Interviewer: What chemical problem does this site on a carbohydrate isomerase pose?

Designer: It offers exposed hydrophobic side chains on strands, bordered by glycine-containing loops and a few charges. A binder must cover that greasy surface while satisfying the polar groups it buries.

Interviewer: The target sequence is: MSLYVIVAVRKESVSGHIAYVRLGQAVRGVPGWISEPMTAAASEVVELIKGGAEVETAISVDGLTVASRAVRVLVDDDGREHLASAPVPSSTQHTLFDLPEF

The starting minibinder is: GKLVELTNKDLIIILKIISVILKKLGIEPEPPSIIPSDEFVEKYWEKVKKAKGKKAKKEFEEFVKLYRKFRKGKASYEDLINFYKRVAQ

This is the structural model for those sequences.
């Protein structure tokens, strides 16, 4: 199964939730992208996850890319679905919200 | 042993250190390879071991030692920053 990778985010100005991402597709441990990162709506990523796809964040510096944390769907009190990273451990934070913004 | 989990901030400085040293060795980054955060330093070290450039290879070896201390909680983020400043000169 291929891996989807988020490298950048665009947040909604009012809610602060992720509205858009830069989403690529790769195979873990294999050089190169199957699909280079392109803009996708957060709702498209939600549907990928619900369909069983693996989605992770990654950080790129000077052409070096490292995967960090899984992305999952959280449902708020209003029933809206939102993207989030796994809960923050006490000593580290690899969060979707900390990715570069575009 | 429990290892310190890397933050985005940690990953950024670690990747900057690796990038600087790879440039000194003339090693071009391959097209993006999605490497788990707990494996990537060792994968780059294997490439560096094969390169020529005694000084830069020693710098990477020192970095690997610092990285291992950092993952064990025996070095700080400031130690990473100071290392970067030394090798980026």
């Amino acid at each position: 199964m291929s891996l989807y990778v988020i490298v950048a985010v665009r947040k909604e100005s009012v809610s602060g939730h992720i509205a858009y991402v830069r989403l690529g597709q790769a195979v873990r441990g294999v050089p190169g992208w199957i699909s280079e990162p392109m803009t996708a709506a957060a709702s498209e990523v939600v549907e990928l996850i619900k369909g069983g796809a693996e989605v992770e964040t990654a950080i790129s510096v000077d052409g070096l890319t490292v995967a960090s944390r899984a992305v999952r769907v959280l449902v708020d009190d209003d029933g809206r679905e939102h993207l989030a990273s796994a809960p923050v451990p006490s000593s580290t934070q690899h969060t979707l919200f900390d990715l570069p913004e575009f | 042993g429990k290892l310190v989990e890397l933050t985005n901030k940690d990953l950024i400085i670690i990747l900057k250190i690796i990038s600087v040293i790879l440039k000194k060795l003339g090693i071009e980054p391959e097209p993006p390879s999605i490497i788990p955060s707990d494996e990537f330093v060792e994968k780059y070290w294997e490439k560096v071991k094969k390169a020529k450039g005694k000084k830069a290879k020693k710098e990477f070896e020192e970095f690997v030692k610092l990285y291992r201390k950092f993952r064990k909680g025996k070095a700080s983020y400031e130690d990473l920053i100071n290392f970067y400043k030394r090798v980026a000169q």

How do they meet?

Designer: All structures and outcomes here are computed predictions, not measurements. The binder's first helix lies across target Ile59, Val61, Leu64 and Val66. The following loop hydrogen-bonds to the target's backbone, and the second helix adds packing.

Interviewer: How does p.Phe40Val change affinity?

Designer: It is predicted to stay about the same, so the starting design remains the baseline. Either side chain reaches target Val66 from the second helix, suggesting that the ring is dispensable.

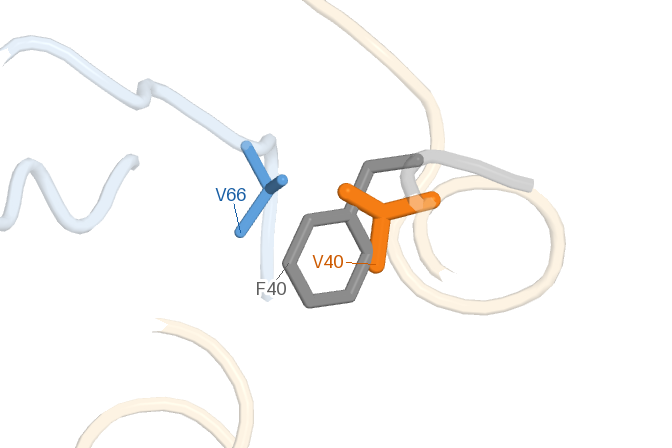
The p.Phe40Val mutation beside target Val66, with the old side chain gray, the new one orange and the target blue. In every panel, a dashed line is a polar contact in that particular model; the text counts only contacts that most of the models share.

Interviewer: Would p.Asn8Asp + p.Leu22Pro lose grip on the target?

Designer: Yes, its predicted grip loosens greatly. In the baseline's first helix, Asn8 meets target Ile59 and Asp98, and Leu22 covers target Leu64. The variant cannot be placed reliably. Charge repulsion or a helix disrupted by proline could be responsible.

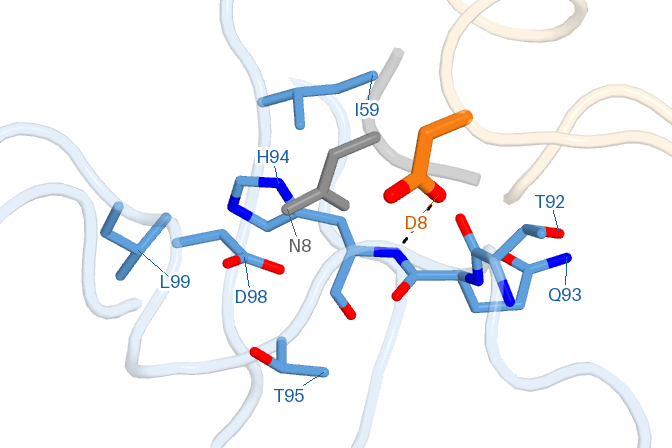
The p.Asn8Asp mutation near target Ile59, Thr95 and Asp98.

Interviewer: Briefly, what is the expected effect of p.Leu15Phe?

Designer: It is expected to diminish binding sharply. Leu15, on the first helix, nestles among target Val61, Leu64 and Val66. With phenylalanine, no dependable complex emerges, perhaps because the ring is too bulky.

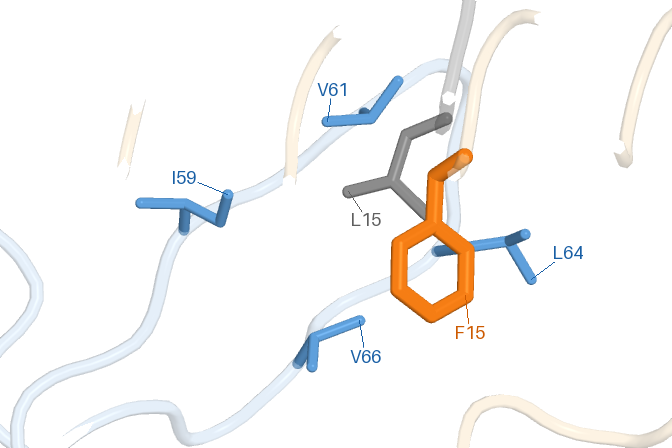
The p.Leu15Phe mutation among target Ile59, Val61, Leu64 and Val66.

Interviewer: What does p.Ser33Met do to affinity?

Designer: It raises predicted affinity and enters the baseline. In the binder's loop, serine touches only target Pro31, while methionine also lies against Gly29 and Val30. The longer, nonpolar side chain plausibly covers that target loop better.

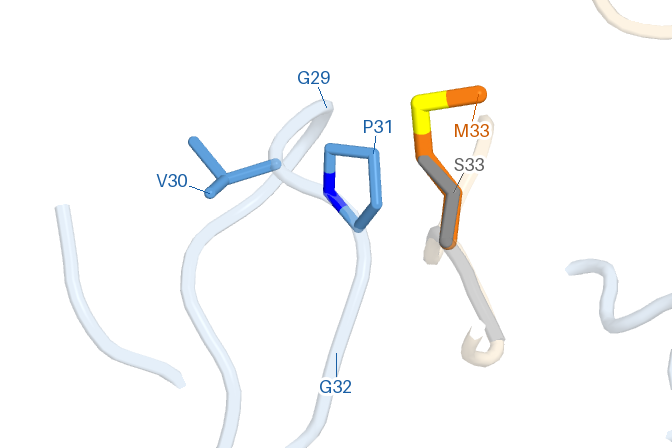
The p.Ser33Met mutation beside target Gly29, Val30 and Pro31.

Interviewer: Would p.Ile35Gln loosen the binder's hold?

Designer: Yes, the modelled hold weakens. Binder loop residue Ile35 shares a backbone hydrogen bond with target Ala67, whereas glutamine only grazes Val66 and Ala67. Binder Ser37 loses its bond to that alanine too, so the side chain may help position the backbone.

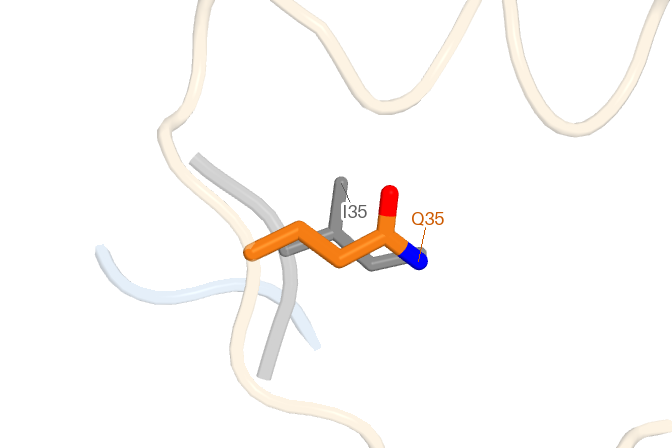
The p.Ile35Gln mutation, with no target residue near enough to draw.

Interviewer: What should we expect from p.Leu11Met + p.Ile34Phe?

Designer: Expect much weaker binding. Leu11, on the first helix, contacts target Ile59 and Val66, while the binder's loop sets Ile34 against target Val5, Thr65 and Ala67. The variant has no convincing placement, and neither enlargement can be blamed alone.

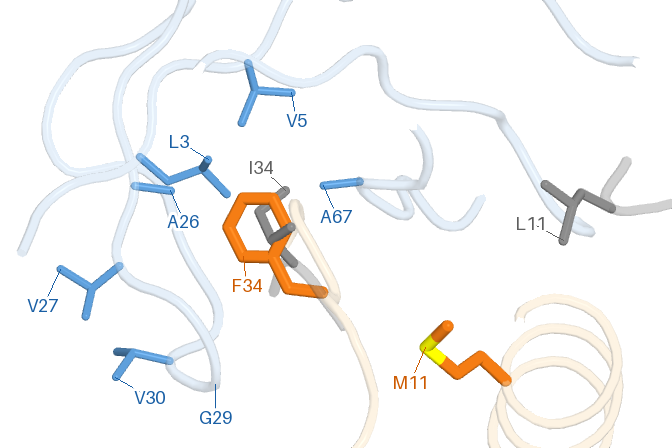
The p.Leu11Met + p.Ile34Phe mutations, with target Leu3, Val5, Ala26 and Ala67.

Interviewer: How does p.Asn8Asp + p.Glu39Asp change affinity?

Designer: It lowers predicted affinity. Binder residue 8 keeps target Ile59 but loses its hydrogen bond to the backbone of target Thr95. Residue 39, on the second helix, makes no lasting contact either way. That points toward Asp8 without isolating it.

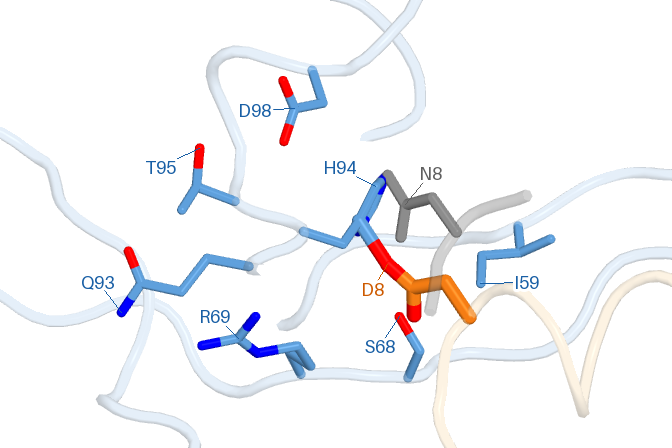
The p.Asn8Asp mutation near target Ile59, His94 and Thr95.

Interviewer: Would p.Ile18Val + p.Tyr44Thr lose grip?

Designer: Yes, a large loss is predicted. Ile18 and Tyr44 press on target Leu64 from the first and second helices. Smaller residues might leave it uncovered, though the variant's position is too uncertain to tell.

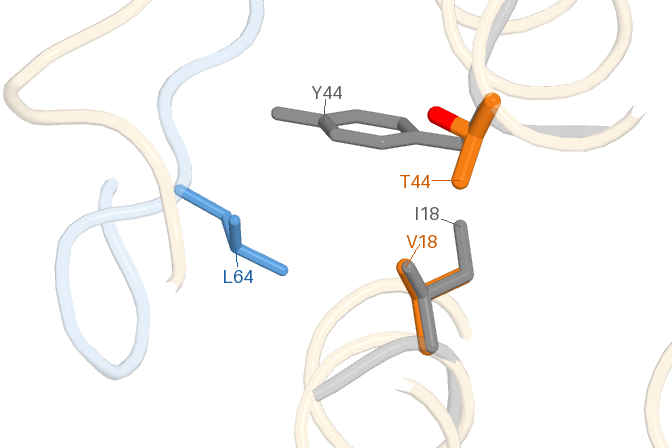
The p.Ile18Val + p.Tyr44Thr variant laid onto the earlier design's pose, beside target Leu64.

Interviewer: What is the expected effect of p.Leu11Met + p.Pro36Ser?

Designer: It is expected to enhance binding, and both mutations join the baseline. Binder Met11 keeps target Ile59 and Val66 and adds Ser68, while loop residue 36 remains peripheral. Binder Glu5 gains a salt bridge to target Arg69, and binder Asn8 a hydrogen bond to target Ser68. Longer reach or a freer loop could contribute.

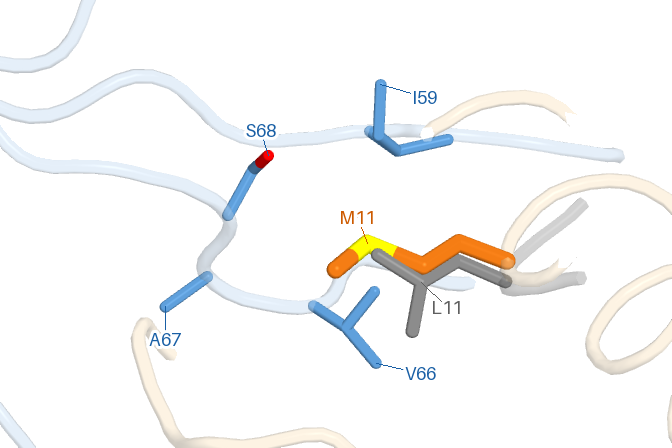
The p.Leu11Met mutation against target Ile59, Val66 and Ser68.

Interviewer: How does p.Asn8His + p.Ile35Thr affect affinity?

Designer: Predicted affinity hardly moves, and the baseline stays. Histidine still meets target Ile59 and Asp98. Threonine keeps the backbone bond to target Ala67, perhaps because it branches near the backbone like isoleucine and unlike glutamine.

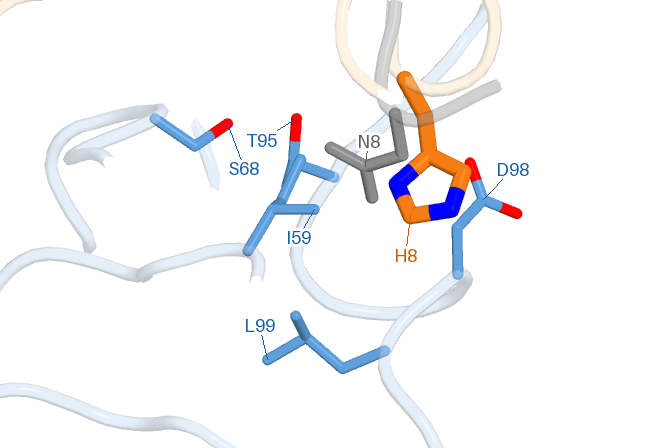
The p.Asn8His mutation near target Ile59, Ser68 and Asp98.

Interviewer: Would p.Ser37Tyr cost any grip?

Designer: Yes, the computed grip loosens. On the second helix, tyrosine rests on target Val66, which serine only brushes. But binder Met11 loses that valine, and binder Asn8 loses target Ile59 and Ser68. The ring may displace more useful contacts.

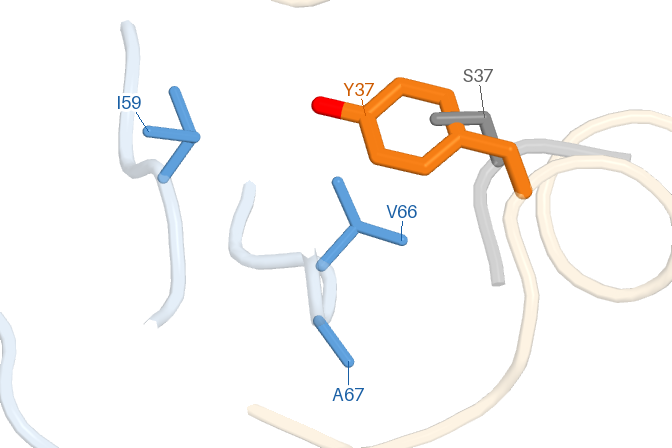
The p.Ser37Tyr mutation beside target Ile59, Val66 and Ala67.

Interviewer: In short, what is expected of p.Asn8Lys + p.Ile34Thr?

Designer: Binding is expected to fall steeply. Lysine bonds to the backbone of target Asp98 but gives up Ile59 and Ser68. Threonine retains target Leu3 but loses Val5, Ala67 and the backbone bond to Gly29. Both positions shed hydrophobic contact, a plausible cause.

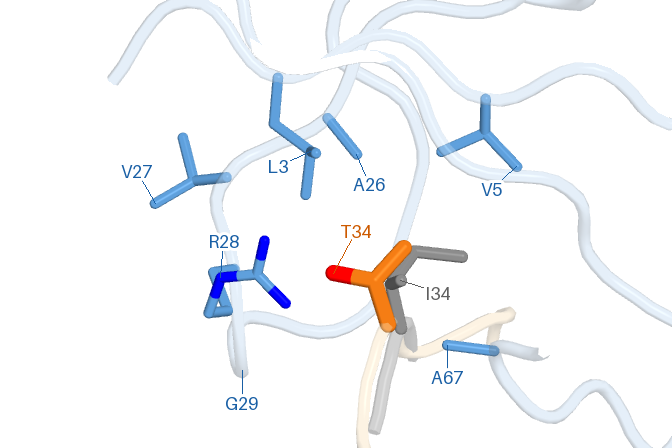
The p.Ile34Thr mutation near target Leu3, Val5, Gly29 and Ala67.

Interviewer: How does p.Met11Ile + p.Ile34Phe change affinity?

Designer: It raises predicted affinity, and this design becomes the baseline. Binder Ile11 holds target Ile59 and Val66. Binder Phe34 keeps target Val5 and trades Leu3 and Ala67 for Ala26, Trp33, Ala58 and Thr65, apparently filling a hydrophobic pocket. The same ring fares badly alongside binder Met11 and Pro36, so context seems to matter.

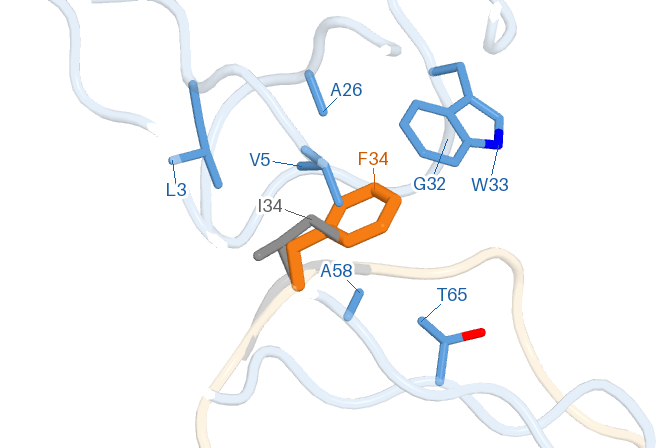
The p.Ile34Phe mutation among target Val5, Ala26, Trp33, Ala58 and Thr65.

Interviewer: Would p.Asn82Glu lose grip?

Designer: No, its predicted grip is similar, so the baseline stands. Neither residue at this fourth-helix position steadily touches the target.

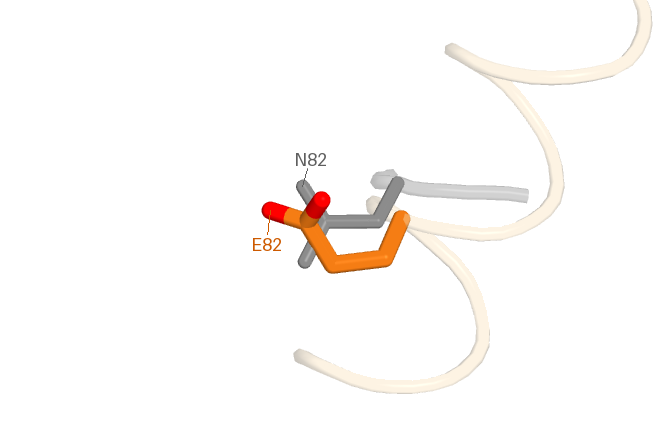
The p.Asn82Glu mutation, with no target residue close enough to show.

Interviewer: What is the expected effect of p.Met33Ala + p.Phe34Trp?

Designer: It is expected to diminish binding. Alanine preserves the contacts with target Gly29 and Pro31. Tryptophan gains target Leu3 and Gly32 but loses Ala58 and the bond to Arg28. The larger ring may fit less well, or alanine may bury too little.

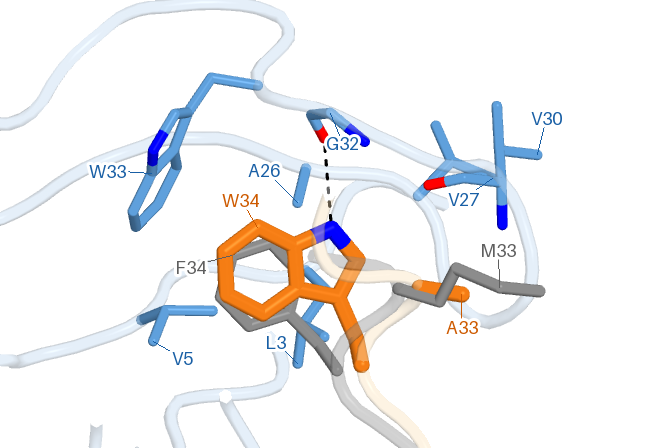
The p.Met33Ala + p.Phe34Trp mutations near target Leu3, Val5, Gly32 and Trp33.

Interviewer: What does p.Pro29Ala + p.Ser36Met do to affinity?

Designer: It lowers predicted affinity greatly. In the binder's loop, alanine still meets target Gly63 and Leu64, and methionine firms up a glancing contact with target Val66. Yet binder Glu5, Phe34 and Phe40 lose target Arg69, Ala58 and Thr65, respectively. Lost rigidity or added bulk might shift the interface.

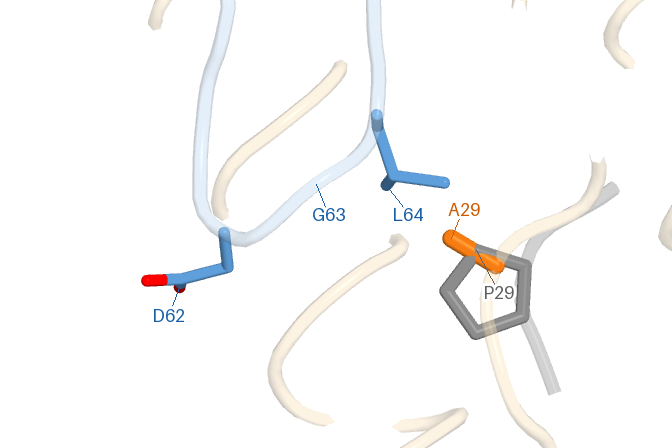
The p.Pro29Ala mutation beside target Asp62, Gly63 and Leu64.

Interviewer: Would p.Ile12Val weaken the hold?

Designer: No, the modelled hold is about the same, and the baseline keeps isoleucine. Valine still reaches target Val61 from the first helix, so the extra carbon seems unnecessary.

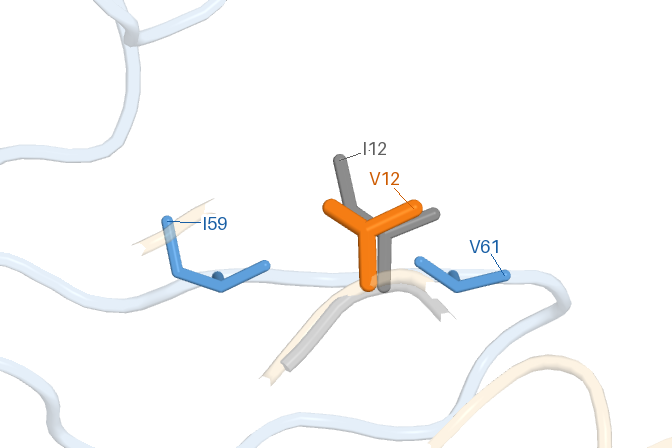
The p.Ile12Val mutation beside target Ile59 and Val61.

Interviewer: What should we expect from p.Glu5Gln?

Designer: Essentially no effect is expected, and the baseline stays. In the binder's opening loop, the salt bridge to target Arg69 becomes a hydrogen bond, which apparently serves as well.

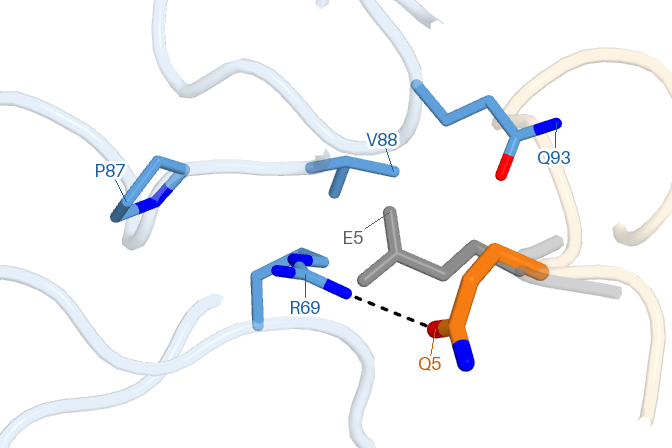
The p.Glu5Gln mutation near target Arg69 and Gln93.

Interviewer: How does p.Asn8Asp + p.Met33Gly change affinity?

Designer: It lowers predicted affinity. Aspartate makes new hydrogen bonds but puts its negative charge near target Asp98. Glycine keeps the backbone bond to target Gly29 but loses the packing there and on Pro31. Either could hurt.

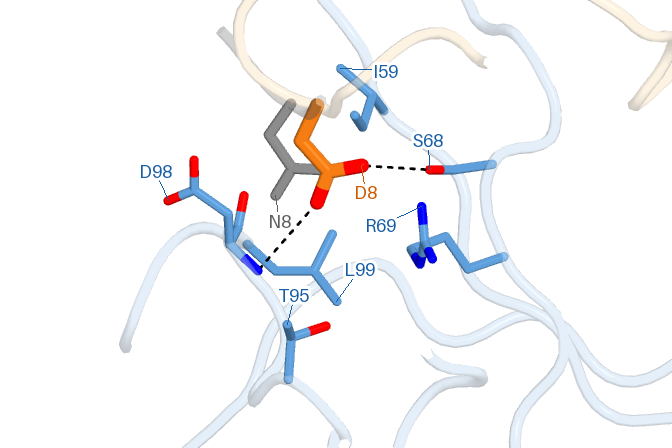
The p.Asn8Asp mutation near target Ile59, Ser68 and Asp98.

Interviewer: Which design comes out best?

Designer: The one carrying p.Leu11Ile + p.Ser33Met + p.Ile34Phe + p.Pro36Ser relative to the start. It is predicted to bind far better, with a confidently modelled interface.

Its sequence is: GKLVELTNKDIIIILKIISVILKKLGIEPEPPMFISSDEFVEKYWEKVKKAKGKKAKKEFEEFVKLYRKFRKGKASYEDLINFYKRVAQ

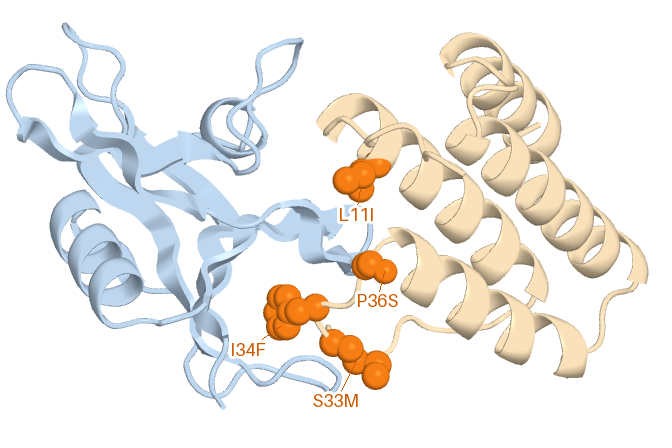
The final complex, with the target pale blue, the binder pale orange and side chains that differ from the start as orange spheres.

Interviewer: What does this target want from a binder?

Designer: The predictions favor an aliphatic helix face, at binder positions 11, 12, 15, 18 and 22, over target Ile59, Val61, Leu64 and Val66. In the binder's loop, they favor backbone hydrogen bonds supported by methionine at 33, phenylalanine at 34 when accompanied by Ile11 and Ser36, and isoleucine or threonine at 35. At the polar edge, asparagine or histidine suits binder position 8, and glutamate or glutamine suits position 5.

They disfavor phenylalanine at binder position 15, glutamine at 35 and tyrosine at 37. Less certainly, because these mutations come in pairs, they argue against a charge at 8, proline at 22, tiny residues at 33, threonine or tryptophan at 34, shrinking 18 and 44 together, and combining alanine at 29 with methionine at 36.